Side-chain replacements in a nanobody against a CRM domain

The starting design is a 119-residue nanobody set against a helix and nearby loops of a CRM domain-containing protein from Zetaproteobacteria.

Target: MALSSKERKELKARAHHLKPVIRIGQKGITENLVLETEQALDTHELIKVHIAGENGSECKASGLELARQSHAEVVDHIGKTTILYRKQQTQS

Starting nanobody: EVQLVESGGGVVQPGGSLRLSCAASGSTFSSYVMAWYRQAPGKQRELVALIFSDGGIWSADSVKGRFTISRVNAKDTVYLQMNSLRPEDTALYYCYMLGFLSGGRSEYWGQGTLVTVSS

Co-folded model of the target and the binder:
């Protein structure tokens, strides 16, 4: 589901103090990284991802792609860090 | 060898429109994320718009509603339709291709096409 402007602002404030729990490294976005990311989202809903690279702006594309593969929303991207959010789904 | 060739840049008045094209060669285009970045003089390169391999799109807030990214996989080409152009859109626009092939991250850049918006 898409985030409202109010929800996004609140999530950005919460994310400010988080430490990265997921890292996109030299191997890029692997199947295992996606599984790890989904597990972190299931546990925390809101996570910080660090992306290895030379430039923060170039890292944003990788953050967006991880969000897509992990079925998460991008709340923000600052420097080499992307903030992901996935509201826990009700069980089916 | 992957090559990205941009075209469509030029000089246009404020309020005008341009369509940028980027043709890819030497790769399996359909499996890649495609994007447009831009760099104005004295500024850092910024992501403008991105289109995923499945066709989903993302655009920066500064261009949302004005710029539209699209792709035609049969032509190995990505486009950026730029409407309601403003002087602050003046920049060198780069095509960018990103993939996560077996064993790592693959990224490729075009040479850039200059867009100048001036009265």
């Amino acid at each position: 589901m898409a985030l409202s402007s109010k929800e996004r602002k609140e999530l950005k404030a919460r994310a400010h103090h988080l430490k990265p729990v997921i890292r996109i490294g030299q191997k890029g976005i692997t199947e295992n990284l996606v599984l790890e990311t989904e597990q972190a989202l299931d546990t925390h809903e809101l996570i910080k991802v660090h992306i290895a690279g030379e430039n923060g702006s170039e890292c944003k594309a990788s953050g967006l792609e991880l969000a897509r593969q992990s079925h998460a929303e991008v709340v923000d991207h600052i420097g080499k860090t992307t903030i992901l959010y996935r509201k826990q789904q009700t069980q089916s | 060898e992957v090559q990205l060739v941009e075209s469509g840049g030029g000089v246009v008045q404020p309020g005008g429109s341009l369509r940028l094209s980027c043709a890819a060669s030497g790769s399996t285009f359909s499996s890649y994320v495609m994007a447009w970045y831009r760099q104005a003089p004295g500024k850092q390169r910024e992501l403008v718009a991105l289109i995923f391999s499945d066709g989903g799109i993302w655009s920066a807030d500064s261009v949302k509603g004005r710029f539209t990214i699209s792709r035609v996989n049969a032509k190995d080409t990505v486009y950026l339709q730029m409407n309601s152009l403003r002087p602050e859109d003046t920049a060198l626009y780069y095509c960018y291709m990103l993939g996560f092939l077996s064993g790592g991250r693959s990224e490729y850049w075009g040479q850039g096409t200059l867009v100048t918006v001036s009265s």

Numbering is sequential along each chain, not by an antibody scheme. The nanobody's framework residues Y37, R45, L47 and W109 meet the target helix at S57, E58 and K60. Its CDR2 residues L50, F52, D54 and W58 cover the target's K60 to R68, while CDR3 reaches both the helix and the G25–T30 loop.

All structures are computed, and every outcome comes from comparing predicted interfaces, not from measurement. Each step modifies the reference, the best design so far.

1. S53→D/F100→Y is predicted to bind far worse. In the reference, S53 of CDR2 grazes the target's R68, and F100 of CDR3 rests against the target's G28, I29, S62 and E65. Aspartate could in principle pair with the arginine, but the variant has no reliable pose in which to examine either replacement.

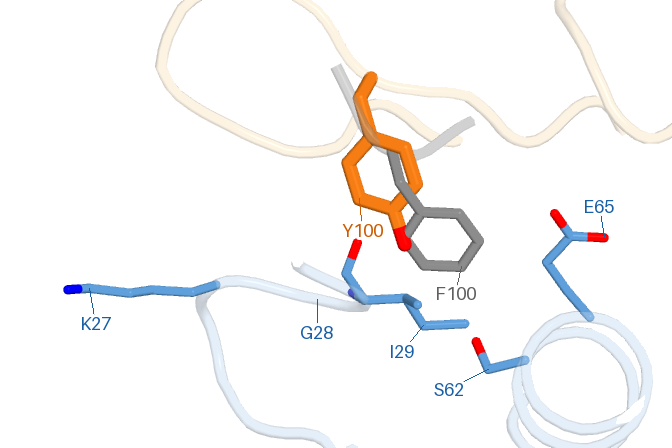
F100→Y overlaid on the reference pose near target G28, I29, S62 and E65, with the old side chain gray, the new orange and target residues blue. In every panel, a dashed line is a polar contact in that particular model; a bond that most other predictions lack is treated as absent in the text.

2. With V33→G/G104→Y, predicted binding is much worse. Glycine removes the CDR1 side chain that lies against the target's E65, while tyrosine adds bulk where CDR3 skims the target's Q26 and K27. Either might disturb the fit, and no dependable placement emerges.

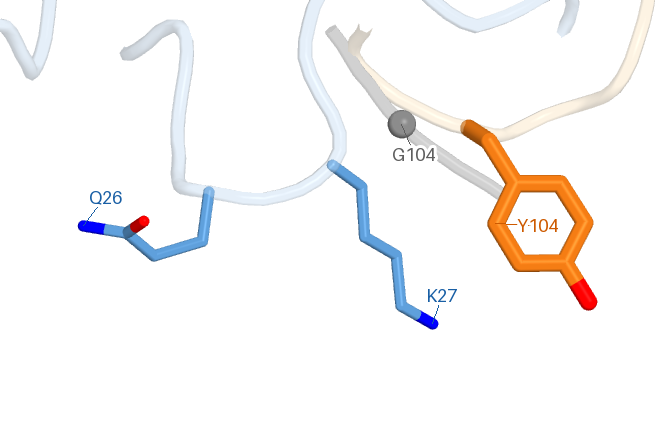
G104→Y beside target Q26 and K27.

3. F52→Q/S53→W, both in CDR2, is predicted to bind far worse. The F52 ring normally spans the target's L64, E65 and R68. Glutamine offers less nonpolar surface, and tryptophan may crowd its neighbor, though the complex is too uncertain to tell.

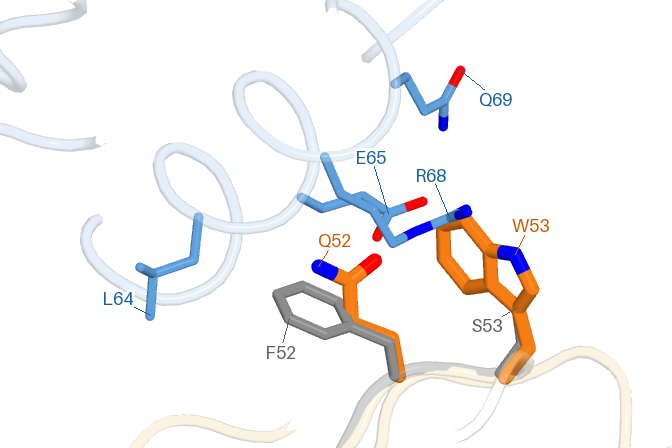
F52→Q/S53→W on the reference pose, with target L64, E65 and R68.

4. The CDR2 pair L50→R/F52→L gives much worse predicted binding. L50 sits on the target's A61 and L64, a nonpolar patch probably unsuited to a charge, and leucine at 52 is smaller than the ring it replaces. The variant cannot be placed with confidence.

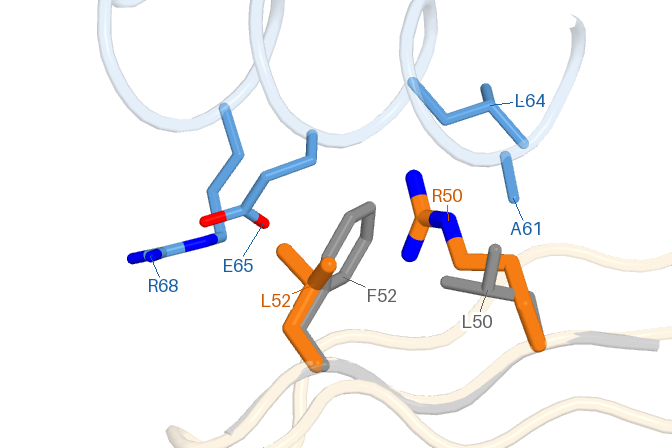
L50→R/F52→L on the reference pose, with target A61, L64, E65 and R68.

5. V33→R/L98→D/G104→F is also expected to bind far worse, and its pose is unresolved. Arginine might complement the target's E65, but aspartate puts a charge where CDR3's L98 touches the target's A61. Phenylalanine also enlarges a glycine beside the target loop.

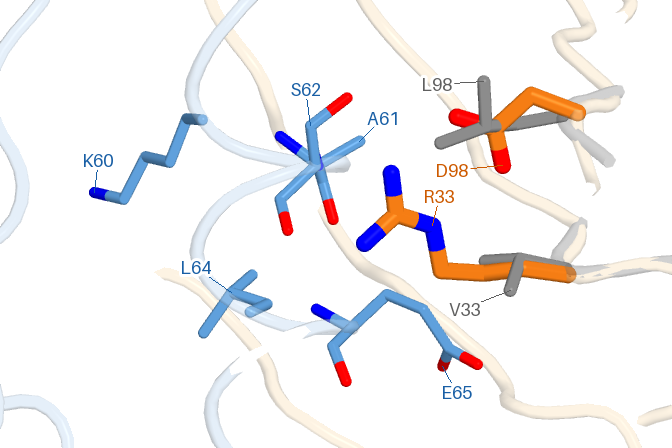
V33→R and L98→D on the reference pose, near target A61 and E65.

6. Y96→R/G104→D/E107→K, all in CDR3, is predicted to bind better and becomes the reference. E107 lay near the target's E58, so removing it plausibly relieves repulsion. However, neither K107 nor D104 holds a steady contact, and R96, like the tyrosine, only brushes E58. Elsewhere, F100 gains the target's A61, and R105 hydrogen-bonds to the target's Q26 backbone and leans on K27. The nanobody's V33, Y37 and R45 each lose a contact. No one replacement can be credited.

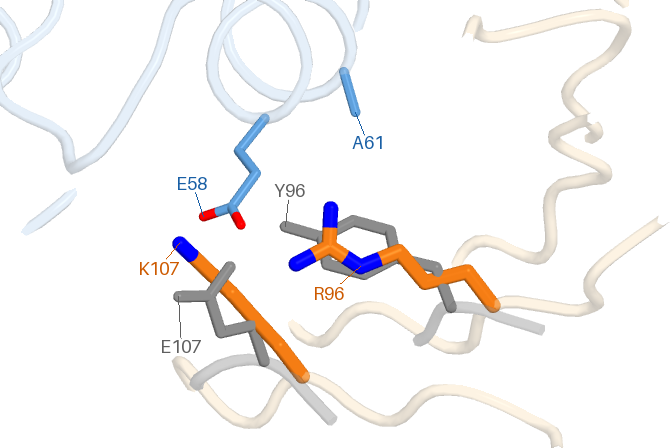
Y96→R and E107→K near target E58 and A61.

7. For W58→Y/F100→L/R105→E, the prediction is far worse binding. The first two shrink rings that cover the target helix, W58 of CDR2 at K60 and L64, and F100 at A61, S62 and E65. The third reverses a charge beside the target's Q26 and K27. No trustworthy pose results.

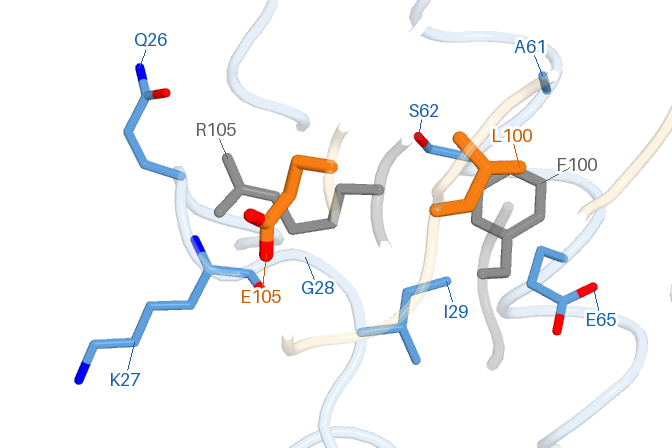
F100→L and R105→E with target Q26, K27, I29, S62 and E65.

8. F52→I/L98→V/F100→L is predicted to bind much worse. All three stay hydrophobic, but two aromatic contacts are exchanged for smaller groups, and L98, already marginal on the target's A61, is shortened. The uncertain pose leaves only an inference: shape may matter as well as hydrophobicity.

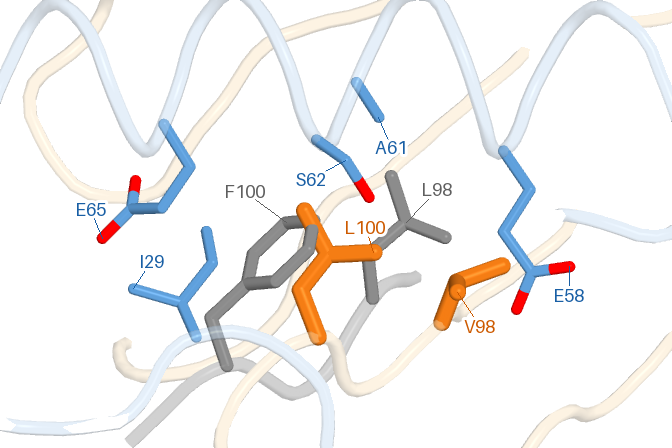
L98→V and F100→L with target I29, A61, S62 and E65.

9. F100→R/L101→Q/R105→M, within CDR3, is predicted to bind worse. The nanobody shifts, and R100 leaves the helix to graze the target's K27 and I29. Position 101 likewise drifts from helix to loop, while M105 gives up the Q26 hydrogen bond and settles on the target's E54. New framework contacts, including a salt bridge from R45 to the target's E58, apparently do not compensate.

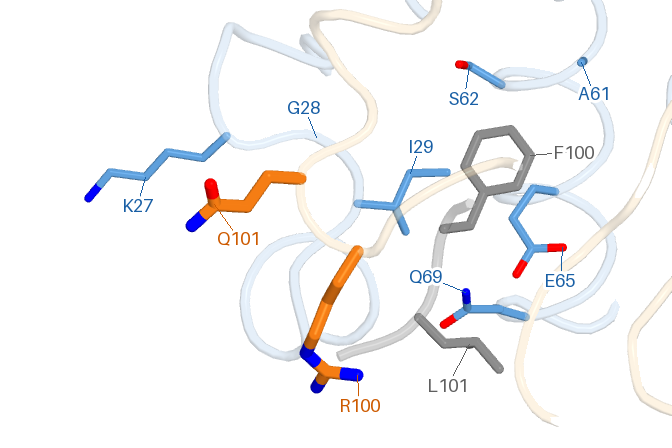
F100→R and L101→Q with target K27, G28, I29, E65 and Q69.

10. Predicted binding is far worse for R96→E/F100→N. Glutamate brings a like charge toward the target's E58, and asparagine is too small to fill the ring's place between loop and helix. Both are plausible causes, but there is no credible pose to check.

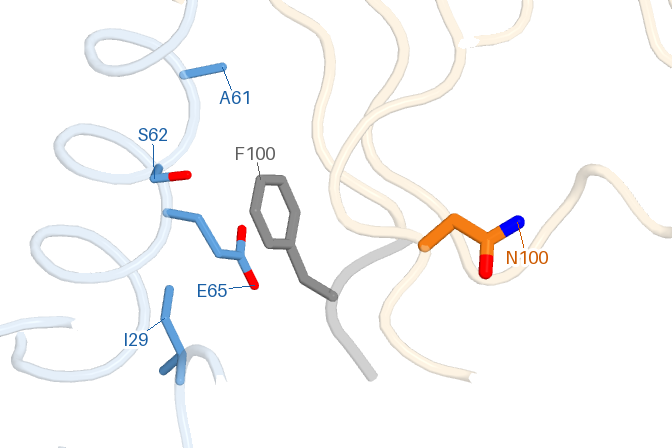
F100→N on the reference pose, with target I29, A61, S62 and E65.

11. F52→Y/L98→Q is expected to bind much worse. Each adds polarity, one at the ring over the target's L64 and the other near its A61. Burying unpartnered polar groups is costly, although the ill-defined complex cannot confirm that explanation.

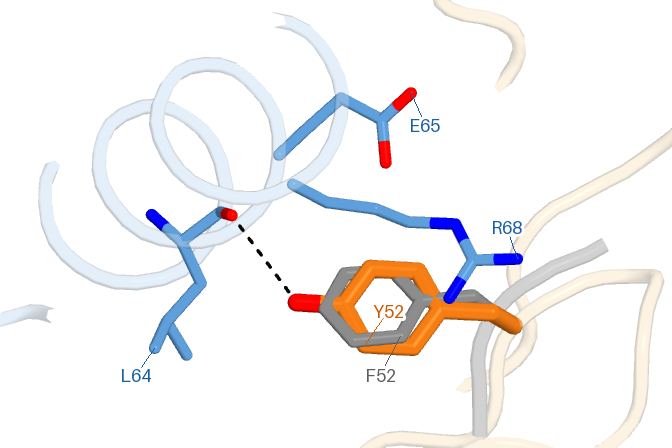
F52→Y with target L64, E65 and R68.

12. F52→N/S53→E/W58→P is predicted to bind far worse, with no settled pose. CDR2 loses both rings that flank the target's L64 and gains a charge near its R68. Proline may also distort the nanobody's backbone.

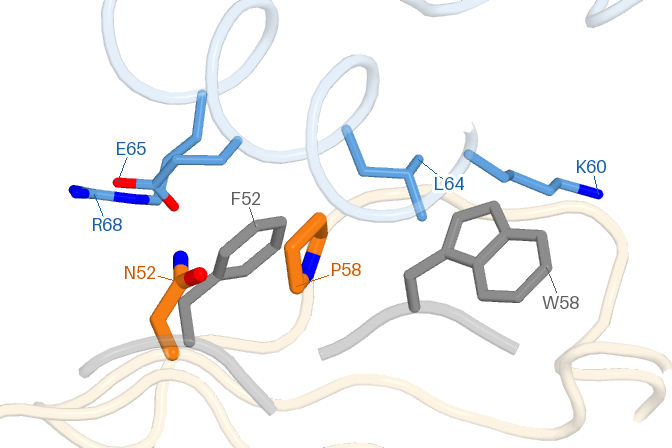
F52→N and W58→P on the reference pose, with target K60, L64, E65 and R68.

13. F52→Y/R96→K/L101→H yields much worse predicted binding. K96 forms a salt bridge with the target's E58, and H101 and F100 hydrogen-bond to the target's I29 backbone. However, Y52 keeps only R68 of its three target partners, L50 leaves the target's A61, and D54 loses its salt bridge to R68. R105 also loses its hydrogen bond. The weakened CDR2 grip may outweigh the gains.

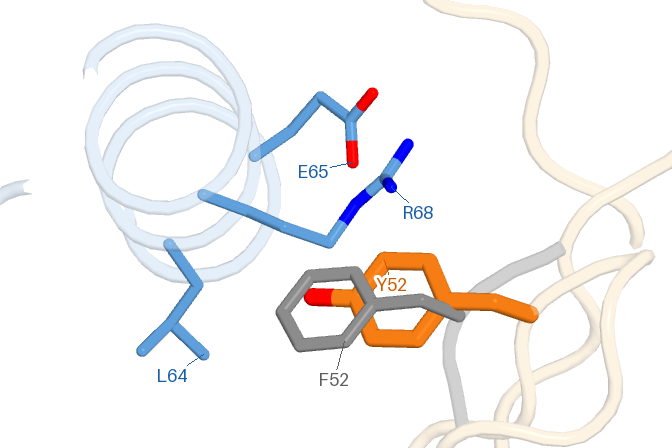
F52→Y with target L64, E65 and R68.

14. F52→H/R105→Y is predicted to bind far worse. H52 still lies on the target's L64 and R68 and adds hydrogen bonds to E65 and R68. Y105 trades its contacts with the target's Q26 and K27 for one with G28. These contacts do not readily explain so large a drop.

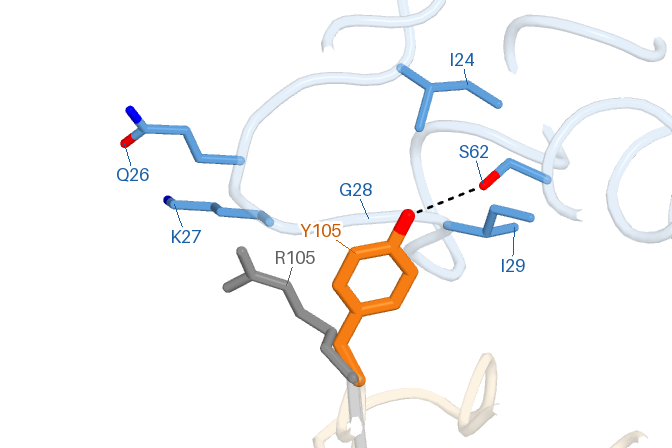
R105→Y with target Q26, K27 and G28.

15. With F52→W/W58→Q, binding is predicted to be much worse. One CDR2 ring grows, while the one covering the target's K60 and L64 gives way to a polar chain. Crowding or lost cover could be responsible, but the placement is unreliable.

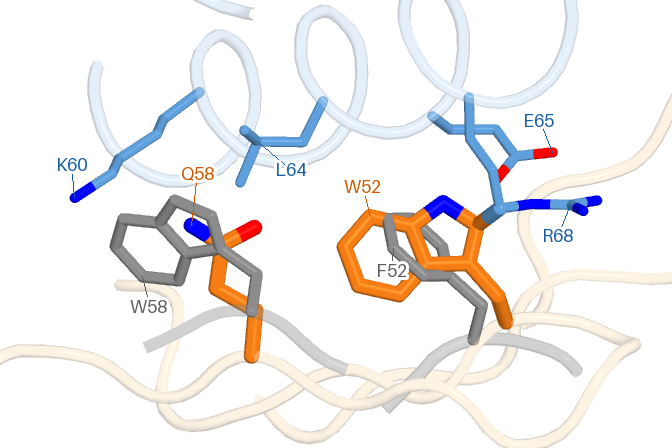
F52→W/W58→Q with target K60, L64, E65 and R68.

16. S53→Q/R105→S is predicted to bind worse. Q53, like serine, scarcely reaches the target's R68, and neighboring D54 loses its salt bridge there. S105 makes no lasting contact, presumably being too short to reach the target's Q26 and K27.

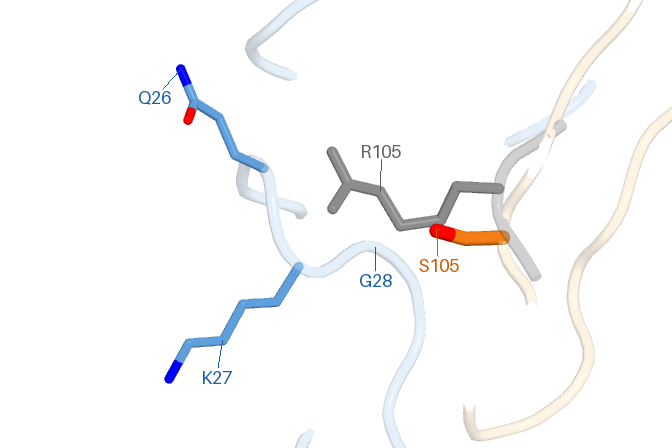
R105→S with target Q26, K27 and G28.

17. R96→I/F100→Y is predicted to bind better and becomes the reference. I96 has no steady target contact. Y100 gives up the target's I29 and A61 but stays on S62 and E65, adding a hydrogen bond to the S62 backbone. G103 now makes a backbone hydrogen bond with the target's I29, L47 reaches its A61, and R105 exchanges contact with its K27 for a salt bridge to E54. F100→Y also appeared in step 1, so the result there probably reflects S53→D or the different background.

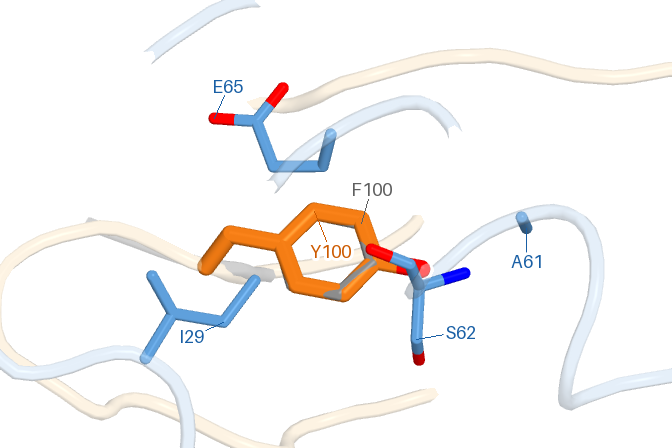
F100→Y with target I29, A61, S62 and E65.

The best design comes from step 17 and carries Y96→I/F100→Y/G104→D/E107→K relative to the start. It is predicted to bind better than the starting nanobody, with moderate confidence in the interface.

Final nanobody: EVQLVESGGGVVQPGGSLRLSCAASGSTFSSYVMAWYRQAPGKQRELVALIFSDGGIWSADSVKGRFTISRVNAKDTVYLQMNSLRPEDTALYYCIMLGYLSGDRSKYWGQGTLVTVSS

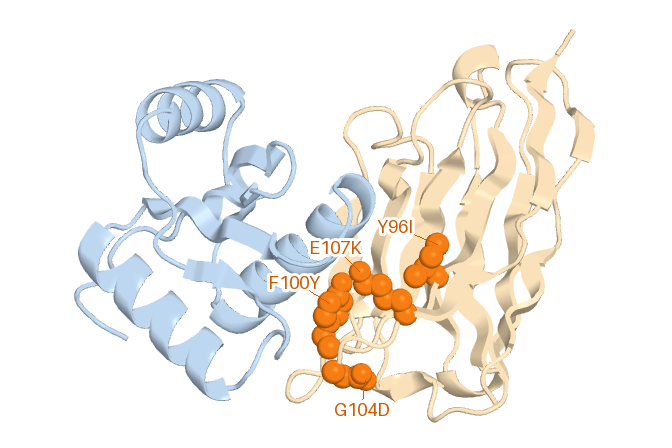
The final complex, with the target pale blue, the nanobody pale orange and side chains that differ from the start as orange spheres.

The predictions favor nonpolar cover along the target helix from K60 to R68, supplied by the nanobody's L47, L50, F52 and W58. Nanobody D54 pairs with the target's R68, and Y37 and W109 meet the target's S57 and E58. Position 100 favors an aromatic ring against the target's S62 and E65, with tyrosine in the best design. The target's acidic E54 and E58 suit positive partners: in the final model, K107 pairs with both and R105 with E54. Backbone hydrogen bonds from G103 and R105 to the target's I29 and A52 complete the contact.

The predictions disfavor replacing F52, W58 or R105, putting a nonaromatic residue at 100, and bringing acidic groups near the target's E58. Because every step combines replacements, these preferences are patterns across variants, not isolated effects.